The target was the DED domain of CASP8 and FADD-like apoptosis regulator from Pongo abelii: DYRVLMAEIGEDLDKSDVSSLIFLMKDYMGRGKISKEKSFLDLVVELEKLNLVAPDQLDLLEKCLKNIHRIDLKTKIQK

The starting antibody Fv, numbered sequentially along each chain: VH: QITLKESGPTLVKPTQTLTLTCTFSGFSLTPGNGSISWIRQPPGKALEWLASINWKDRKIYNPSLKSRLTVTKDTSKNQVVLTMTNMDPVDTATYYCAREMLIGFDYWGQGTLVTVSS VL: DIQMTQSPSSLSTSVGDRVTITCRASQDIRDELAWYQQKPGKAPKLLIYDASKLLSGVASRFSGSGSGTDFTFTISSLQPEDVATYFCQQNIDYPLTFGQGTKLEIK

Co-folded model of the target and the binder:
């Protein structure tokens, strides 16, 4: 289930991971409103609003998880 | 201005261990500033990715060379160190360090040629 | 591992000509392909990412296209300063892998 998957990923990421994801995704989000203290789930909601993440559209998240060297989480999404 | 520079020996004998240092400036390994990667290029041949290390000390190695490679960092000095054991003449190559970002390797050092010869 | 195969291995053509180089991945890499330019004795320079997106500061005569397994790099009008070797690189999975390169020369 998509929502359960996002929650599980969020529990495995710490604050520095989330900060890195936010920074990496700025190239795709433009100069939009990215709060400095967002949780992973808050980030997912923002990306959904921008049509960058959806249950059938996880490519951006995969790219970013690979880039922070969380290949295990990237693989989890692919299943 | 972002720069990276490789330093270390240019001549190594077979079986010896190679140690190369990448010193970078204009950025630090912090969340979102990517990773430092080591890439080599034998003369006239394709680039081969060796290893990457990020701000959280997460390391990824090329599986074909994993038993011979170690990458470490010193964040306070903006340095990343590659160690490669049991060098062989086939390992003769130009060794680069580069910044690995989401888009690819956006900044590269000038490279250092390492020759493995008796 | 994902193998990247480039064609041709070398190419000699004239200033002003259109140059086309292809890159094939051994499996689907979506659009996660980068193109690099490497001049003799220098490090590679990133030109194109995500198959078709130009880095800021890269001349508009360079372009890329494709997705999945088949990708094309184009120089619309070859300039003298474009003499170099060009490499593709898949950025979807580790180990990151490069094409063997295409050496571009002027007639």
């Amino acid at each position: 289930d998509y929502r359960v998957l996002m929650a599980e990923i969020g529990e495995d990421l710490d604050k520095s991971d989330v900060s890195s994801l936010i920074f990496l995704m700025k190239d795709y989000m433009g100069r939009g409103k990215i709060s400095k203290e967002k949780s992973f789930l808050d980030l997912v909601v923002e990306l959904e609003k921008l049509n960058l993440v959806a249950p059938d559209q996880l490519d951006l998240l995969e790219k970013c998880l690979k880039n922070i060297h969380r290949i295990d989480l990237k693989t989890k999404i692919q299943k | 201005q972002i720069t990276l520079k490789e330093s270390g020996p240019t001549l190594v004998k077979p079986t010896q261990t190679l140690t190369l240092t990448c010193t970078f400036s204009g950025f630090s390994l912090t969340p979102g500033n990517g990773s430092i990667s080591w890439i080599r290029q034998p003369p006239g041949k394709a680039l081969e990715w060796l290893a990457s290390i990020n701000w959280k000390d997460r390391k990824i190695y090329n599986p074909s060379l994993k038993s011979r490679l170690t990458v470490t960092k010193d964040t306070s000095k903006n340095q990343v160190v590659l160690t490669m054991t049991n060098m062989d003449p086939v390992d003769t190559a130009t060794y680069y360090c580069a910044r690995e970002m989401l888009i690819g390797f956006d900044y590269w050092g000038q490279g250092t040629l390492v020759t493995v010869s008796s | 591992d994902i193998q990247m195969t480039q064609s041709p291995s070398s190419l000699s053509t004239s200033v002003g000509d259109r140059v086309t180089i292809t890159c094939r991945a051994s499996q689907d890499i979506r659009d996660e392909l980068a193109w690099y330019q490497q001049k003799p004795g220098k490090a590679p320079k990133l030109l194109i990412y995500d198959a078709s997106k130009l880095l800021s500061g890269v001349a508009s005569r360079f372009s890329g296209s494709g997705s999945g397994t088949d990708f094309t790099f184009t120089i619309s009008s070859l300039q003298p300063e474009d003499v170099a070797t060009y490499f593709c690189q898949q950025n979807i999975d580790y180990p990151l892998t490069f094409g063997q390169g295409t050496k571009l020369e002027i007639k």

The structures and binding effects described here, however plausible, were computed rather than measured.

Round 1 tried heavy-chain W55→A, removing a CDR-H2 tryptophan that rested against target S16, S20 and I68. The prediction was no change in binding from the template, meaning the best design so far, here the starting Fv. Alanine made no lasting contact, but heavy-chain K56 reached target S16 and heavy-chain E100 paired with target K66, which may have offset the loss.

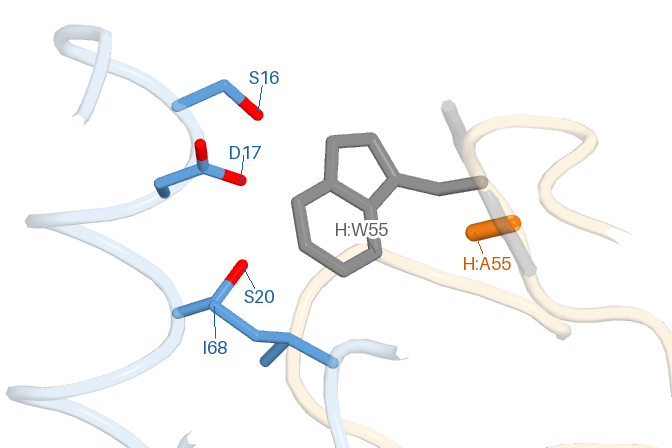
Heavy-chain W55→A, with the old side chain in gray, the new one in orange, and target S16, D17, S20 and I68 in blue. Throughout, dashed lines are the polar contacts of just the one model drawn; a bond that most other predictions lack is treated as absent in the text.

Round 2 tested heavy-chain N54→D. This asparagine hydrogen-bonded to the backbone of target I68 and lay against target H69. If aspartate went in, binding was expected to weaken. The H69 contact survived but the hydrogen bond did not. Aspartate lacks asparagine's amide donor, and in this setting apparently nothing made up for it.

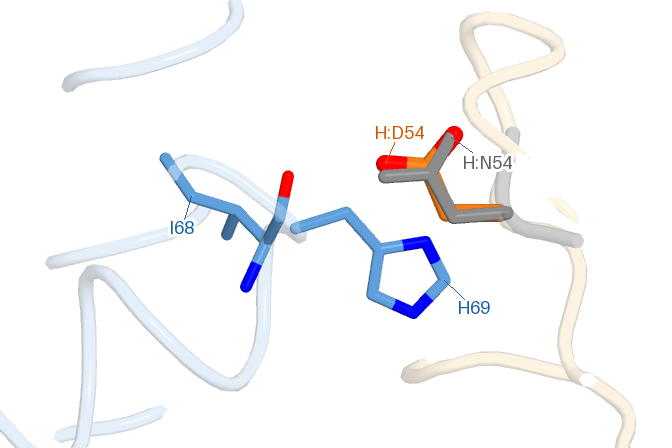
Heavy-chain N54→D beside target I68 and H69.

Round 3 made heavy-chain I60→V, shortening a CDR-H2 side chain that touched target H69 and I71. Against the template, it was a predicted tie. Valine kept H69 and let go of I71, while light-chain Y94 settled against H69, suggesting that the extra reach was dispensable.

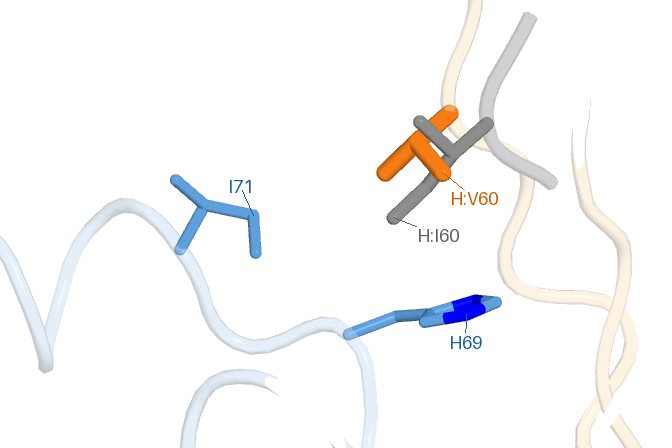
Heavy-chain I60→V near target H69 and I71.

Round 4 moved to CDR-L3 with light-chain Y94→D, replacing a ring that leaned on target K66 and I71. This variant's modelled binding was weaker than the template's. Aspartate formed a salt bridge with K66 but gave up I71, and the backbone hydrogen bond between light-chain N91 and K66 disappeared. The charge pair was probably a poor trade for nonpolar packing.

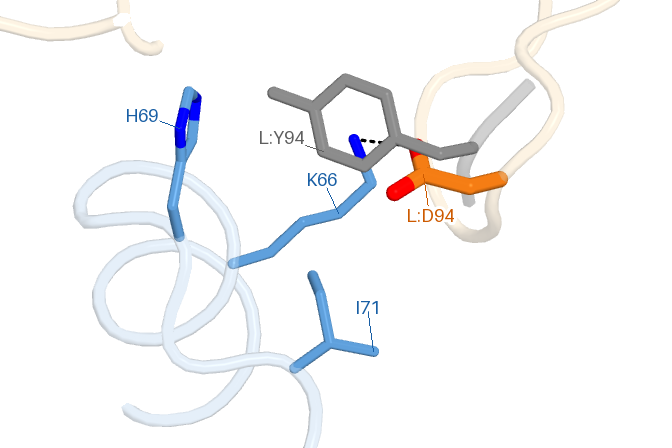
Light-chain Y94→D with target K66, H69 and I71.

Round 5 combined heavy-chain N54→D + I60→V, at positions that together touched target I68, H69 and I71. Swapping in both was predicted to leave an equally good binder. Each new residue contacted only H69, while in CDR-H3, heavy-chain M101 and I103 met target L24 and D27, respectively. Those additions may explain why the pair avoided the penalty of aspartate alone.

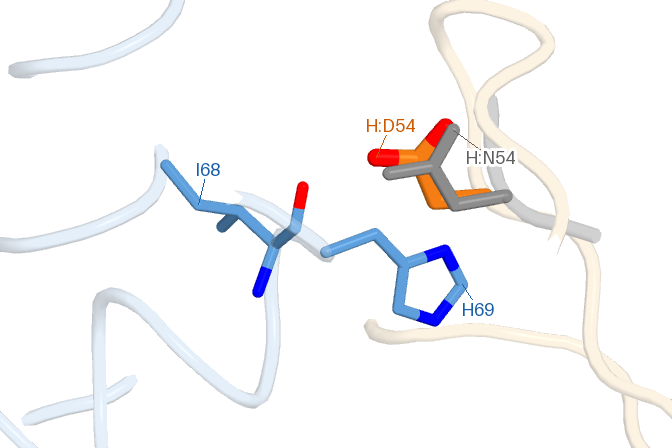
Heavy-chain N54→D, one of the paired substitutions, with target I68 and H69.

Round 6 joined heavy-chain W55→A + I60→L with light-chain N91→Q. The tryptophan had touched target S16, S20 and I68, the isoleucine target H69 and I71, and the asparagine had a backbone hydrogen bond with target K66. The computed hold on the target was essentially unchanged. Alanine again lost its contacts, whereas leucine and glutamine preserved those of their predecessors, as might be expected of conservative replacements.

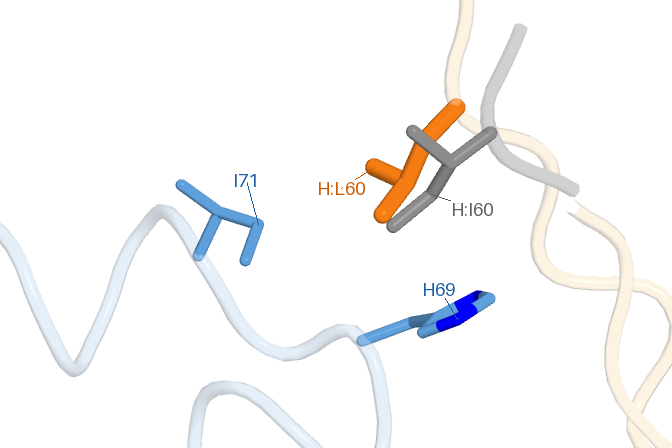
Heavy-chain I60→L next to target H69 and I71.

Round 7 tried light-chain Y94→I, again replacing the ring against target K66 and I71. The prediction came back level with the template. Isoleucine retained I71, and heavy-chain E100 and light-chain N91 made new polar contacts with K66. Set beside the aspartate result, this suggested that hydrophobic bulk mattered here more than aromaticity.

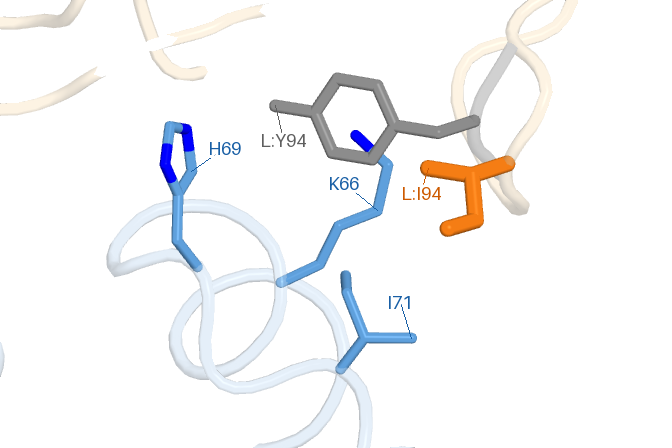
Light-chain Y94→I alongside target K66, H69 and I71.

Round 8 tested heavy-chain K59→Y, at a CDR-H2 residue that only grazed target H69. With tyrosine introduced, binding was expected to stay about the same. The ring found no stable partner, so this position probably contributed little to the interface.

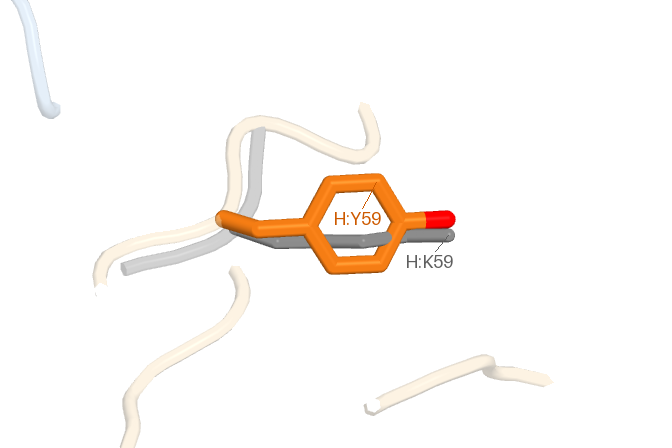
Heavy-chain K59→Y, with no target residue near enough to show.

Round 9 paired heavy-chain I53→S + I60→V. The first isoleucine merely brushed target H69, while the second sat against target H69 and I71. The pair likely tied with the template on predicted binding. Serine stayed peripheral and valine kept only H69. New hydrogen bonds, including one between light-chain Y94 and that histidine, may have balanced the lost packing. The starting Fv remained the template.

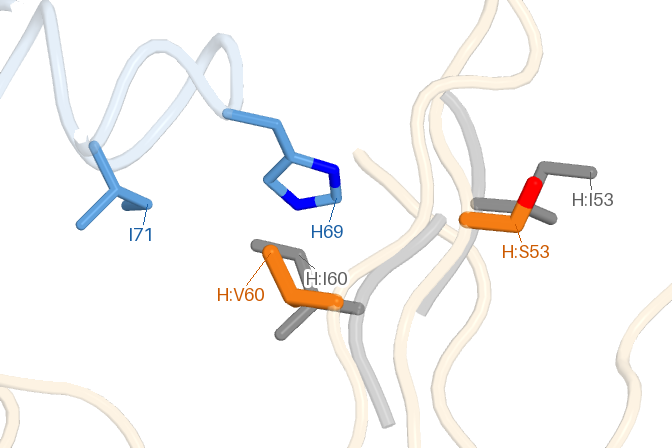
Heavy-chain I53→S + I60→V with target H69 and I71.

Round 10 combined heavy-chain I53→S with light-chain N91→Q + L96→E. Beforehand, I53 skimmed target H69, N91 shared a backbone hydrogen bond with target K66, and L96 hardly reached that lysine. This variant's computed binding was slightly stronger, and it became the template.

Serine and glutamine behaved much like the old residues, but light-chain E96 now lay against target K66 and formed a salt bridge, with heavy-chain E100 also pairing with the lysine. Surrounding a positive charge with carboxylates plausibly helped, although no substitution was isolated.

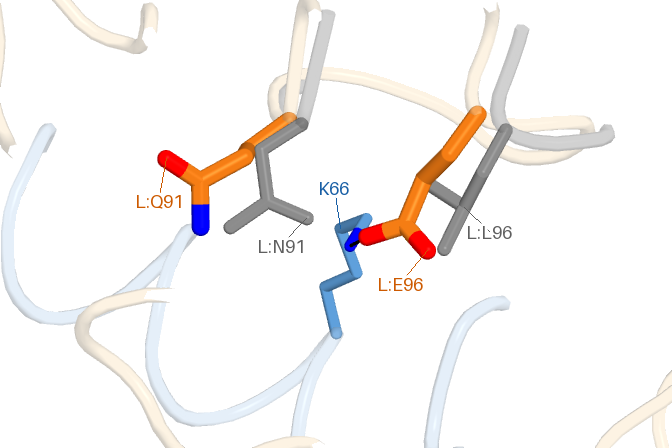
Light-chain N91→Q + L96→E around target K66.

Round 11 applied heavy-chain N54→D + I60→V to this template, where both old residues touched target H69 and the asparagine bonded to the backbone of target I68. Swapping them in gave a stronger predicted binder, and both were carried forward.

Aspartate lost the hydrogen bond but nestled against I68 and H69, and valine stayed on H69. Heavy-chain R58 also closed on I68, while heavy-chain W55 and E100 gained hydrogen bonds with target S20 and N67, respectively. The same pair had tied in round 5, so its benefit seemed to depend on the substitutions adopted in between.

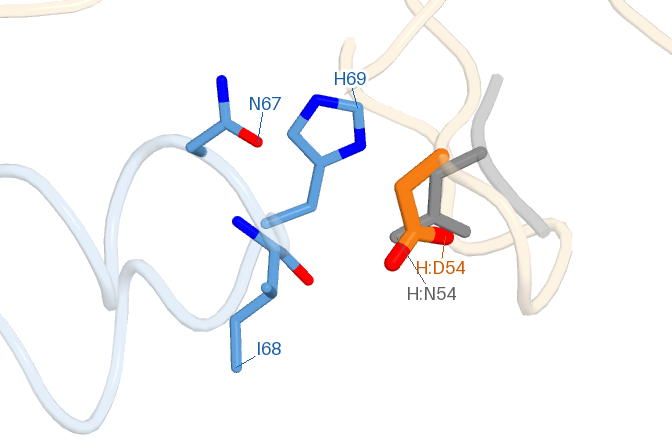
Heavy-chain N54→D beside target N67, I68 and H69.

Round 12 tried heavy-chain G32→N + light-chain Y94→A. The CDR-H1 glycine had a backbone hydrogen bond with target S20, and the tyrosine now spanned target K66, H69 and I71, hydrogen-bonding to the histidine. The modelled hold loosened sharply. Asparagine reached target F23 and K36 in place of S20, while alanine scarcely met the target. Losing the tyrosine's bulk was a likely cause, though the two effects could not be separated.

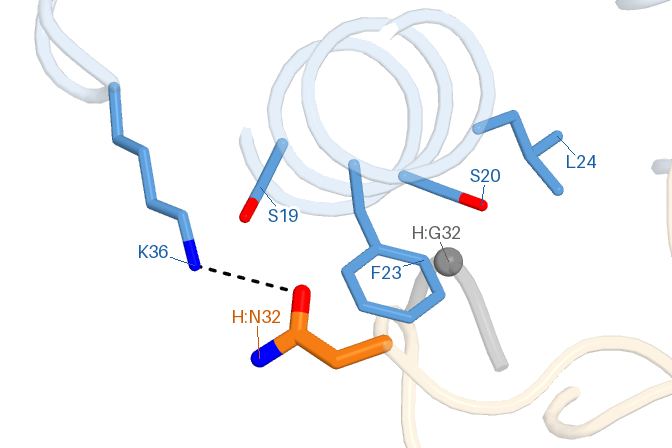
Heavy-chain G32→N among target S19, S20, F23, L24 and K36.

Round 13 made heavy-chain D54→N + R58→K. Both old residues lay against target I68 and H69, and the arginine also hydrogen-bonded to them and formed a salt bridge with target D17. The result was a predicted step back from the template. Asparagine recovered its bond to the I68 backbone, but lysine lost D17 and I68, keeping H69 and touching target R70. Arginine's broad guanidinium group may bridge these sites better, though the reversion could also have contributed.

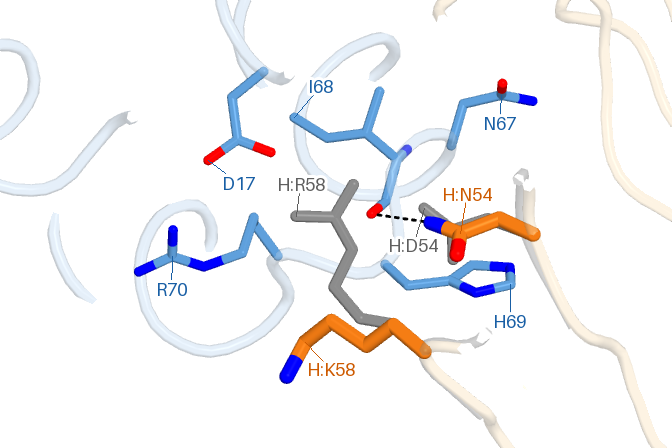
Heavy-chain D54→N + R58→K with target D17, N67, I68, H69 and R70.

Round 14 combined heavy-chain N33→V + V60→S with light-chain Y94→Q. The asparagine had grazed target F23, the valine had rested on target H69, and the tyrosine had covered target K66, H69 and I71. If all three went in, binding was expected to weaken greatly. The new valine met F23 and serine hydrogen-bonded to H69, but glutamine made only glancing contact. Stripping nonpolar surface from around H69 and I71 probably outweighed the gains.

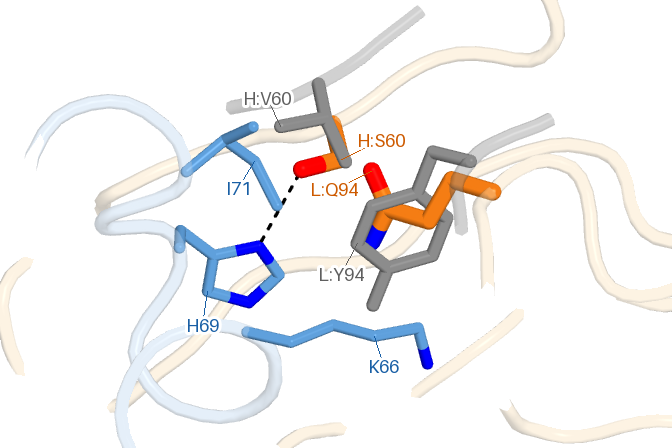
Heavy-chain V60→S + light-chain Y94→Q around target K66, H69 and I71.

Round 15 tested heavy-chain G32→L alone, at the glycine with the backbone hydrogen bond to target S20. It won on predicted binding and became the template. Leucine traded that bond for contact with target F23, while heavy-chain M101 settled onto target F23 and L24, and heavy-chain I103 onto target D27. Better burial of the hydrophobic F23 and L24 patch was the likely reason.

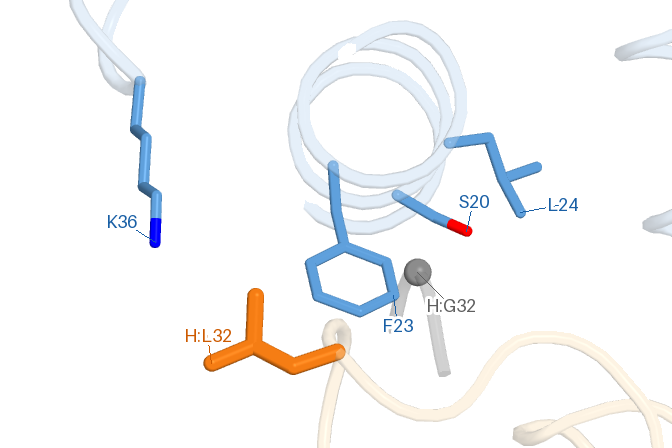
Heavy-chain G32→L near target S20, F23, L24 and K36.

Round 16 tried heavy-chain V60→L + light-chain E96→L. The valine touched target H69, and the glutamate formed a salt bridge with target K66. This variant's computed binding was far weaker than the template's. The heavy-chain leucine kept H69, but the light-chain leucine had no lasting target contact. The missing salt bridge was a natural suspect, yet CDR-H2 contacts shifted too, so neither substitution could take all the blame.

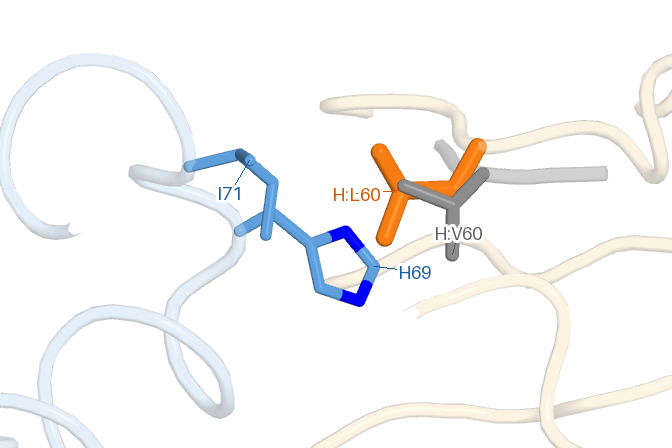
Heavy-chain V60→L beside target H69 and I71.

Round 17 made light-chain I92→L, at a CDR-L3 residue linked to target K74 by a backbone hydrogen bond. The swap left an equally good binder in the prediction. The bond persisted, presumably because it did not depend on how the side chain branched.

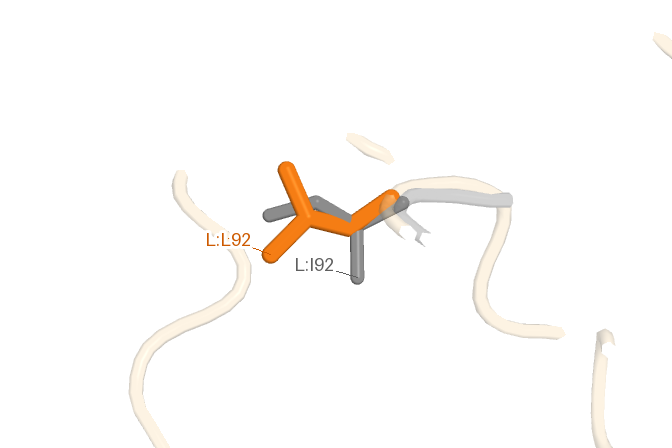
Light-chain I92→L, with no target residue close enough to draw.

Round 18 tested light-chain I92→D at the same backbone link to target K74. With aspartate, the predicted hold loosened greatly. The bond again survived, so that contact did not explain the result. Elsewhere, light-chain R30 approached target K74 and light-chain E32 approached target D59, both like-charge pairings, and heavy-chain D54 lost target I68 and H69. The added charge may have unsettled the wider interface.

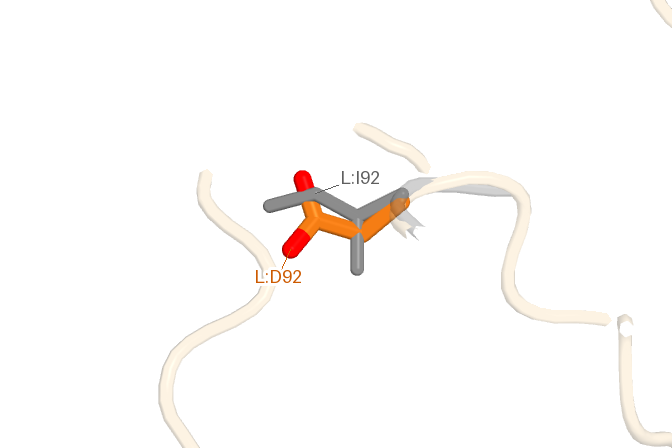
Light-chain I92→D, with no target residue within drawing range.

Round 19 revisited heavy-chain W55→A, with the tryptophan now lying against target S16 and S20 and hydrogen-bonding to the latter. The prediction was an improvement on the template, and the substitution was kept. Alanine only brushed S20, while target N67 gained a backbone hydrogen bond with heavy-chain S35 and lost contact with heavy-chain L102. These changes did not clearly explain why a substitution that tied in round 1 now helped. Perhaps the smaller residue let the remodelled loops settle.

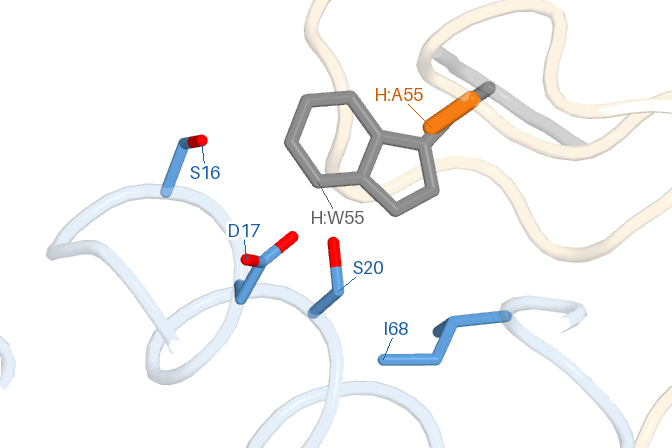
Heavy-chain W55→A with target S16, D17, S20 and I68.

That design was the best overall, with a confidently modelled interface and far better predicted binding than the start. It carried heavy-chain G32→L + I53→S + N54→D + W55→A + I60→V and light-chain N91→Q + L96→E.

Its sequence: VH: QITLKESGPTLVKPTQTLTLTCTFSGFSLTPLNGSISWIRQPPGKALEWLASSDAKDRKVYNPSLKSRLTVTKDTSKNQVVLTMTNMDPVDTATYYCAREMLIGFDYWGQGTLVTVSS VL: DIQMTQSPSSLSTSVGDRVTITCRASQDIRDELAWYQQKPGKAPKLLIYDASKLLSGVASRFSGSGSGTDFTFTISSLQPEDVATYFCQQQIDYPETFGQGTKLEIK

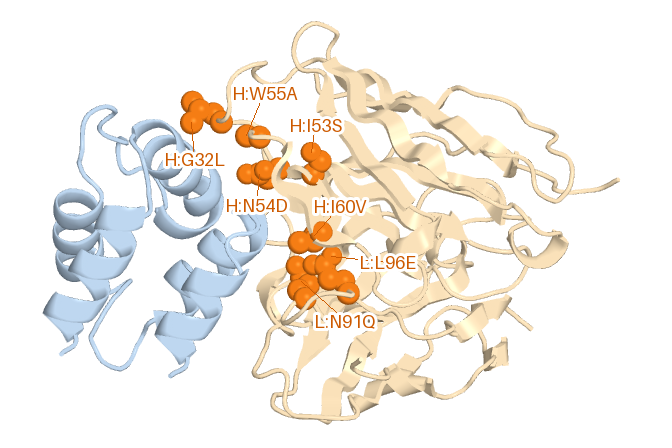
The whole final complex, with the target in pale blue, the binder in pale orange, and side chains that differ from the start as orange spheres.

Overall, the predictions favored a binder that enclosed the target's K66 to I71 stretch. That meant a bulky, largely nonpolar residue at light-chain 94 and glutamate at light-chain 96, joining heavy-chain E100 at target K66. It also meant arginine at heavy-chain 58 to span target D17 and I68, and aspartate with valine at heavy-chain 54 and 60, a pair that helped only after other changes. Along the target's F23, L24 and Y28 surface, they favored hydrophobic side chains: leucine at heavy-chain 32, supported by heavy-chain M101, L102 and I103. With these in place, alanine suited heavy-chain 55 better than tryptophan.

The predictions disfavored aspartate at light-chain 92 or 94, along with combinations that put a small or polar residue at light-chain 94 or removed light-chain E96 or heavy-chain R58. They also favored retesting neutral substitutions once the template had changed, since an earlier tie could become a gain in new surroundings.